User: The target is a DUF306 domain-containing protein from Odoribacteraceae. Its site is a stretch of beta strands and neighboring loops, where a phenylalanine sits among several arginines.

Target sequence: MKTILFLILIGLGVTACNSSRNIVKLTGVKWVLEKLDGKPLQMKENGNKVYIHFNDTEKRADGMAGCNRFFGGYELDGKTLKFSQMGSTRMACPDMEVESAFFKMLENTDRFEIKDHTLLLMNRNQVLAEFKSEPLKEK

Starting minibinder, 79 residues: VREVELEDPDGRPVRVRWERLAPRRFRFSTDEMEMEAEVQNPNFIRRFAFAMFLQSAGEFTDEQMRRAEREFDRRFAQQ

In silico complex, binder last:
Amino acid sequence: MKTILFLILIGLGVTACNSSRNIVKLTGVKWVLEKLDGKPLQMKENGNKVYIHFNDTEKRADGMAGCNRFFGGYELDGKTLKFSQMGSTRMACPDMEVESAFFKMLENTDRFEIKDHTLLLMNRNQVLAEFKSEPLKEK
Amino acid sequence: VREVELEDPDGRPVRVRWERLAPRRFRFSTDEMEMEAEVQNPNFIRRFAFAMFLQSAGEFTDEQMRRAEREFDRRFAQQ
């Protein structure tokens, strides 16, 4: 009769490795536009950017739409997202077509989803725009 | 004509001016640029003026931008 007792002490280590540490919230993050209307963003002018930042304290959205700065309000209810009172500077820019398409996309947005470091702005089930998070620069 | 002056991150003064041209139309200007805008909500006058400041100023960190906005709003309220 074999009496080999294999005591495998599996330490009950709490694997707190949770992807929630990598969950990016809508607010406090710089969202850089990568796709608009299913097409990769193409800019004529190097250095021009399209990004949006959501401020939670004042429910304010702001950013760059090429070479023009924009601002406005937003309203959140669960995954419902609506922009309001949007305004911008109006310099002539090489990427005015992108700028116009961006503001139209914001106007049509009614919800959002976040997957990892990607923000999707949507109308119903249609993805209107895709953004990638960028760390805030403080220096 | 009304005006706010504030320093950019490099310590350079940026002066933003605005004036009413018509009931809902305004001219906004700095030394470098100007624009006309239709302003639907009076609260947008401040937001347009601050956007003009940012457009004419140098690069801001996010923290510098928040601080500049608070100071801009304080000075704007004195107008």

How do the two meet?

Model: All structures and outcomes here are computed, and none has been checked by experiment. The binder's first helix lies over target Phe71, its fourth strand runs beside the target loop from Thr89 to Met91, and its second helix reaches target Arg60. Each variant is compared with the parent, meaning the best design so far.

User: What happens with binder Ala37 to Glu?

Model: Ala37, in the fourth strand, has no lasting contact with the target. With Glu, predicted binding is much stronger. The new carboxylate forms a salt bridge with target Arg90, while binder Phe44 shifts from target Gln85 to Phe71 and Gly87. Pairing a charge that alanine cannot reach probably explains the gain. This variant becomes the parent.

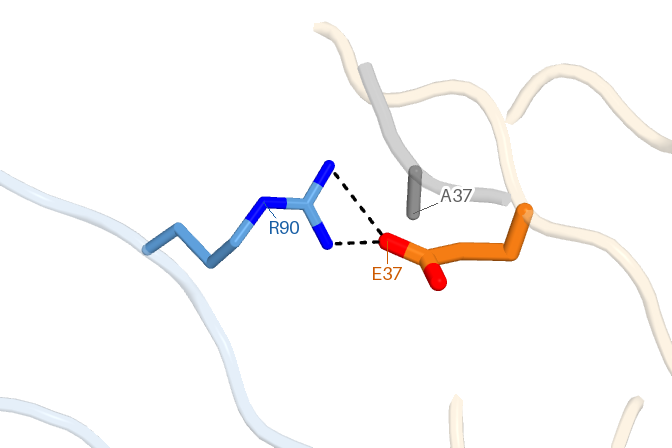
Binder Ala37 to Glu beside target Arg90, with the old side chain gray, the new one orange and target residues blue. Here and below, any dashes link polar atoms that lie close in one sampled model; a bond that most other predictions lack is treated as absent in the text.

User: And binder Phe48 to Arg?

Model: Phe48, in the first helix, rests against target Phe71 and Ser88. The variant is predicted to bind far worse, and no reliable bound arrangement emerges. A likely cause is that a nonpolar contact gives way to a positive charge on a surface already rich in arginine.

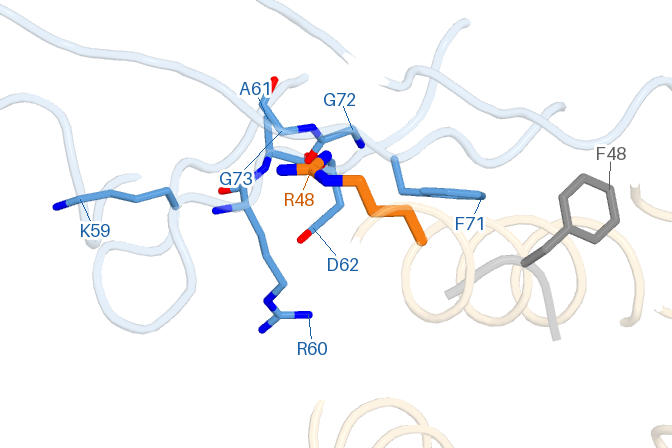
Binder Phe48 to Arg, overlaid on the parent's pose, with target Arg60, Asp62, Phe71 and their neighbors.

User: How does binder Gln55 to Asp fare?

Model: From the first helix, Gln55 hydrogen bonds to target Thr89 and the backbone of Cys67 and Arg69, and lies against Thr89 and Met91. Predicted affinity decreases sharply. Asp keeps the Thr89 bond and touches Arg69, but loses the backbone bonds and Met91. Elsewhere, binder Arg47 lets go of target Ala61, and binder Asp62 of target Lys30. Being shorter and lacking an amide donor, Asp probably cannot satisfy the target backbone.

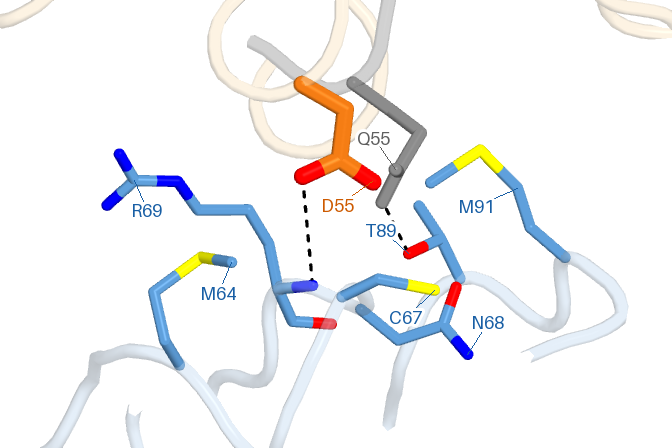
Binder Gln55 to Asp among target Met64, Cys67, Asn68, Arg69, Thr89 and Met91.

User: What about binder Phe48 to Tyr?

Model: This adds a hydroxyl to the ring that meets target Phe71 and Ser88. Predicted binding is much weaker. Tyr still touches Phe71 but trades Ser88 for Gly87, while binder Phe44 moves from target Gly87 to Gln85 and binder Arg47 loses its bond to target Ala61. The spot seems to have little tolerance for extra length or polarity.

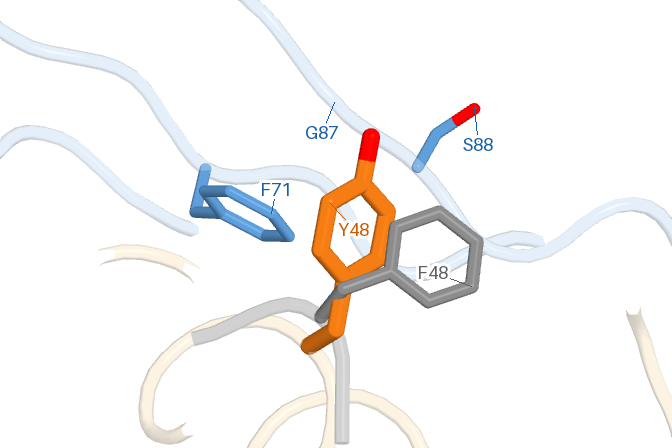
Binder Phe48 to Tyr with target Phe71, Gly87 and Ser88.

User: What does binder Glu69 to Gln do?

Model: Glu69, in the second helix, makes a salt bridge with target Arg60. Predicted affinity is essentially unchanged. Gln only grazes Arg60, which suggests that this charge pair contributes little. The parent keeps Glu.

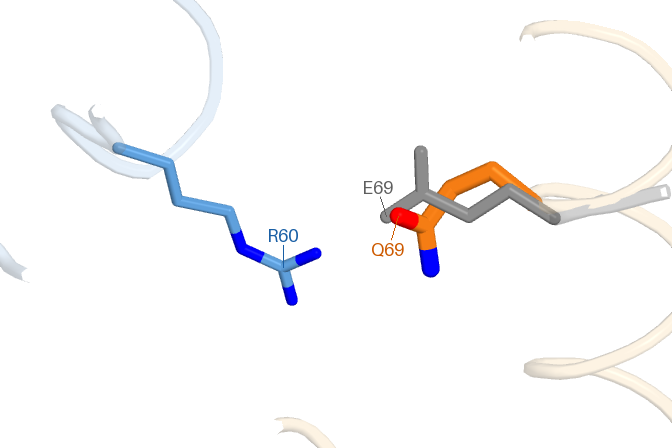
Binder Glu69 to Gln next to target Arg60.

User: How about binder Gln55 to Met?

Model: The Gln55 amide bonds to target Thr89 and the backbone of Cys67 and Arg69. With Met, the design is predicted to bind much worse and cannot be placed on the target with confidence. Met has similar reach but no amide, so filling the space is apparently not enough.

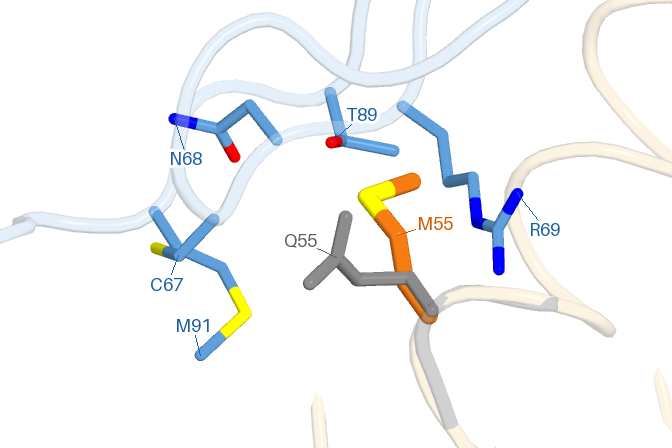
Binder Gln55 to Met, overlaid on the parent's pose, with target Cys67, Asn68, Arg69, Thr89 and Met91.

User: And binder Arg46 to Pro?

Model: Arg46 sits in the first helix, close to the like charge of target Arg60. There is a large decrease in predicted affinity, and the binder's position becomes uncertain. Proline lacks the backbone NH used in helical hydrogen bonding, so it may distort this helix at a cost greater than any relief from repulsion.

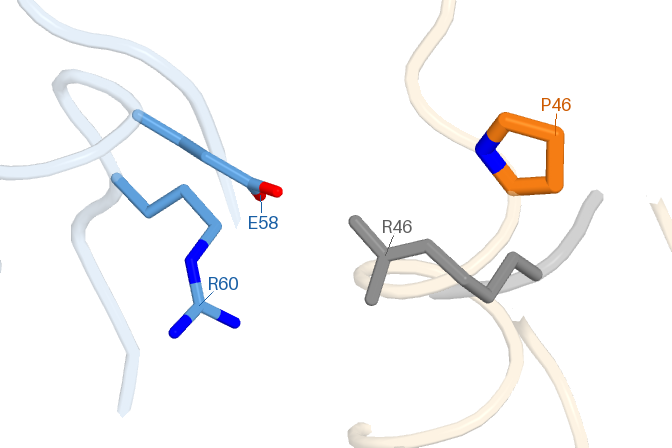
Binder Arg46 to Pro, overlaid on the parent's pose, near target Glu58 and Arg60.

User: What follows from binder Glu69 to Pro?

Model: This replaces the second helix's charge partner for target Arg60. Predicted binding is weaker. Pro touches Arg60 without a salt bridge, and other contacts rearrange: binder Gly58 and Glu59 engage target Arg69 and Lys30, respectively, while binder Arg47 loses its bonds to the backbone of target Ala61 and Gly72. Since Gln gives up the same salt bridge harmlessly, helix distortion is the likelier cause.

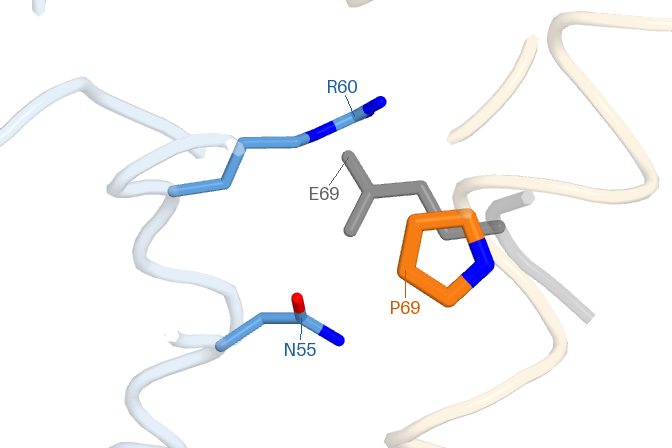
Binder Glu69 to Pro, with the parent overlaid on the variant's pose, near target Asn55 and Arg60.

User: What about binder Glu37 to Lys?

Model: Glu37 holds the fourth strand's salt bridge to target Arg90. The Lys variant is predicted to bind far worse. Two positive charges now face each other. Together with the alanine comparison, this points to a preference for an acidic side chain here.

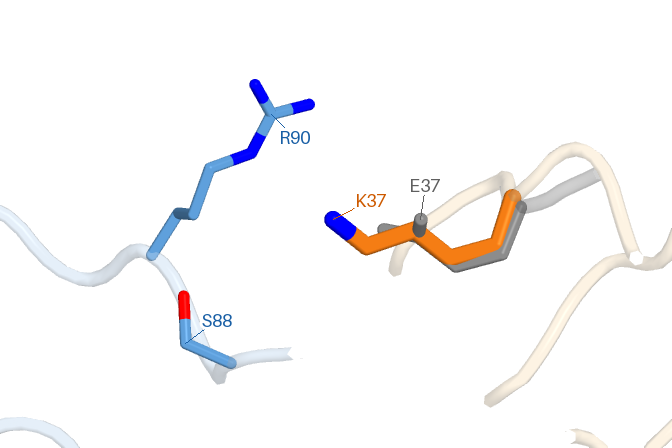
Binder Glu37 to Lys with target Ser88 and Arg90.

User: How does binder Phe48 to Leu fare?

Model: The parent's ring contacts target Phe71 and Ser88. With Leu, predicted affinity increases. Leu touches only Phe71, and farther away binder Asp62 gains a backbone-to-backbone hydrogen bond with target Lys137. Given the Arg and Tyr results, a compact nonpolar side chain may let the helix settle more comfortably. Leu48 joins Glu37 in the parent.

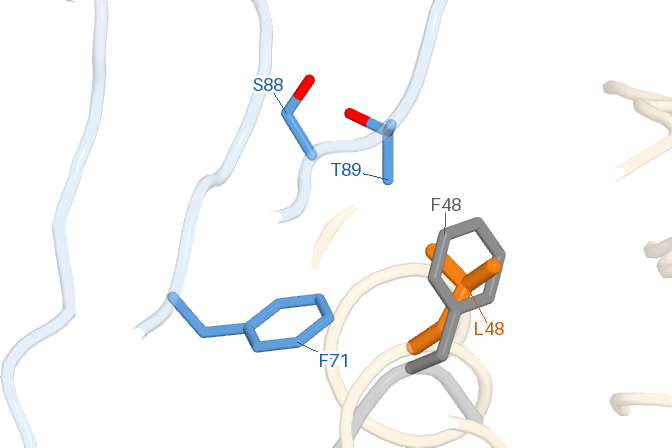
Binder Phe48 to Leu with target Phe71, Ser88 and Thr89.

User: And binder Thr61 to Gln?

Model: Thr61, in the loop between the helices, leans on target Lys139 and hydrogen bonds to its backbone. Predicted binding stays about the same. Gln makes both interactions too, which may explain the tolerance, although binder Asp62 loses some contact with target Leu136 and Lys137. Thr61 stays.

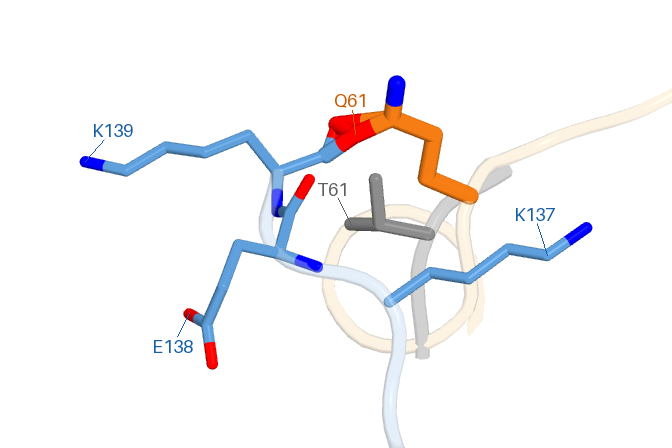
Binder Thr61 to Gln beside target Lys137, Glu138 and Lys139.

User: What happens with binder Asp62 to Tyr?

Model: Asp62 begins the second helix, touching target Leu136 and Lys137 and bonding to the Lys137 backbone through both its side chain and its own backbone. Predicted binding is far weaker, with no dependable model of the complex. The bulky ring may be hard to fit against this target loop, but there are no contacts to confirm it.

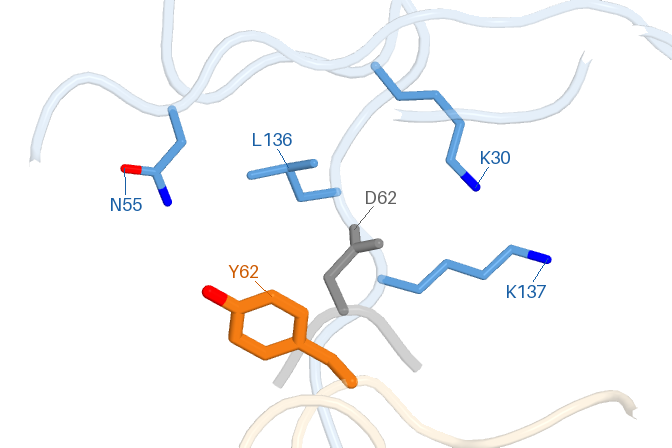
Binder Asp62 to Tyr, overlaid on the parent's pose, with target Lys30, Asn55, Leu136 and Lys137.

User: What does binder Gln55 to Asp do now that the parent carries Leu48?

Model: Gln55 still bonds to target Thr89 and the backbone of Cys67 and Arg69. Predicted affinity decreases, though less steeply than with the earlier parent. This time Asp forms a salt bridge with Arg69 and stays in contact with Thr89 and Met91, perhaps a partial compensation. The backbone bonds are again missing, and they appear to matter more than the added charge pair.

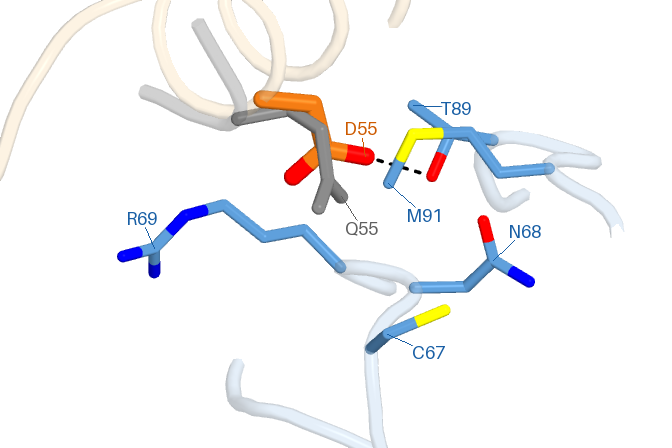
Binder Gln55 to Asp with target Cys67, Asn68, Arg69, Thr89 and Met91.

User: How about binder Arg47 to Lys?

Model: Arg47, in the first helix, lies against target Arg60, Phe71 and Gly72 and hydrogen bonds to the backbone of Ala61 and Gly72. The variant is predicted to bind worse. Lys retains only the Phe71 contact, and binder Asp62 loses its bonds to target Lys137. The mutation preserves charge, so the flat guanidinium group, with its several donors, is probably what counts.

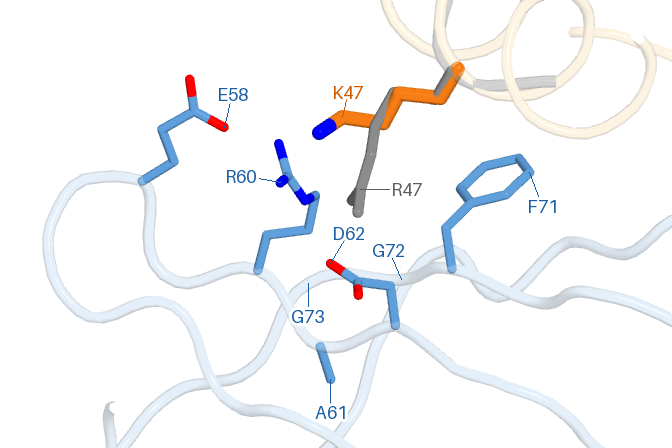
Binder Arg47 to Lys with target Arg60, Ala61, Phe71, Gly72 and their neighbors.

User: And binder Asp62 to Arg?

Model: Asp62 sits against target Leu136 and bonds to the Lys137 backbone. Predicted affinity hardly moves. Arg gives up those contacts and merely brushes target Gly28 and Val29, so they seem dispensable. The trouble with Tyr may therefore be its rigid ring, whereas flexible Arg can turn aside. The parent retains Asp.

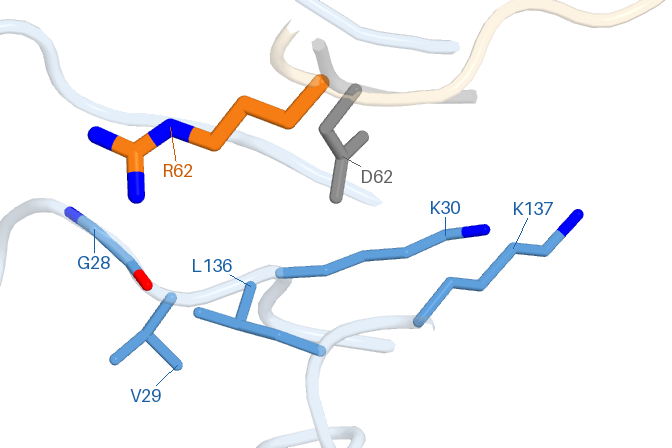
Binder Asp62 to Arg with target Gly28, Val29, Lys30, Leu136 and Lys137.

User: What about binder Met35 to Gln?

Model: Met35, in the fourth strand, lies along target Thr89 and Arg90. Predicted binding is stronger with Gln. It preserves that packing and adds hydrogen bonds to the backbone of target Ser88 and Arg90. An amide of similar length probably suits this loop because it can pair with exposed backbone groups. The mutation is carried forward.

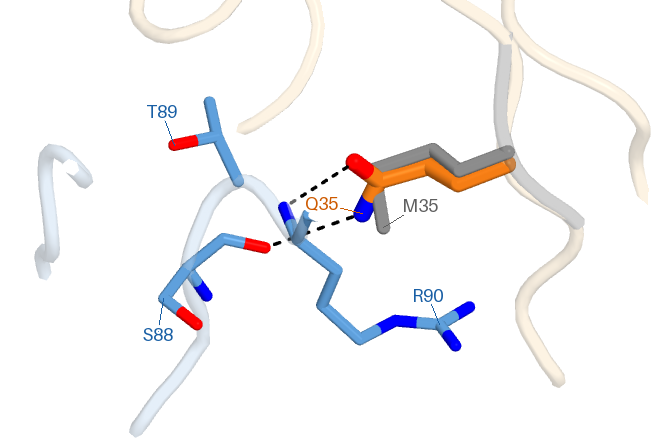
Binder Met35 to Gln beside target Ser88, Thr89 and Arg90.

User: Which design is best overall?

Model: The one combining Ala37 to Glu, Phe48 to Leu and Met35 to Gln. It is predicted to bind far better than the start, and its interface is modelled with confidence.

Its sequence: VREVELEDPDGRPVRVRWERLAPRRFRFSTDEMEQEEEVQNPNFIRRLAFAMFLQSAGEFTDEQMRRAEREFDRRFAQQ

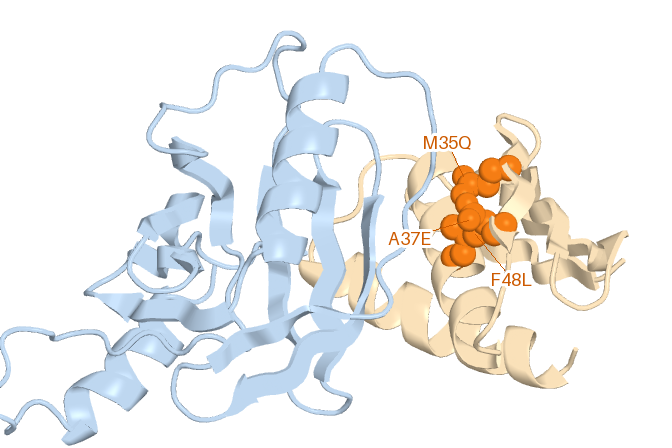
The whole final complex, with the target pale blue, the binder pale orange and the side chains that differ from the start as orange spheres.

User: What does this target want from a binder?

Model: The predictions favor a helix that covers target Phe71 with nonpolar side chains, here binder Phe44, Leu48 and Ala51. Of these, only position 48 is varied, and compact Leu does best. Around that patch, they favor side chains that hydrogen bond to the target's backbone: binder Gln55 to Cys67 and Arg69, binder Arg47 to Ala61 and Gly72, and binder Gln35 to Ser88 and Arg90.

The value of charge depends on location. An acid at binder position 37, facing target Arg90, brings a large predicted gain, while the salt bridge from binder Glu69 appears optional. Binder positions 61 and 62 also accept some change.

On the binder, the predictions argue against a positive charge at 37, Arg or Tyr at 48, losing the amide at 55, Lys at 47, Tyr at 62, and proline at helical positions 46 and 69.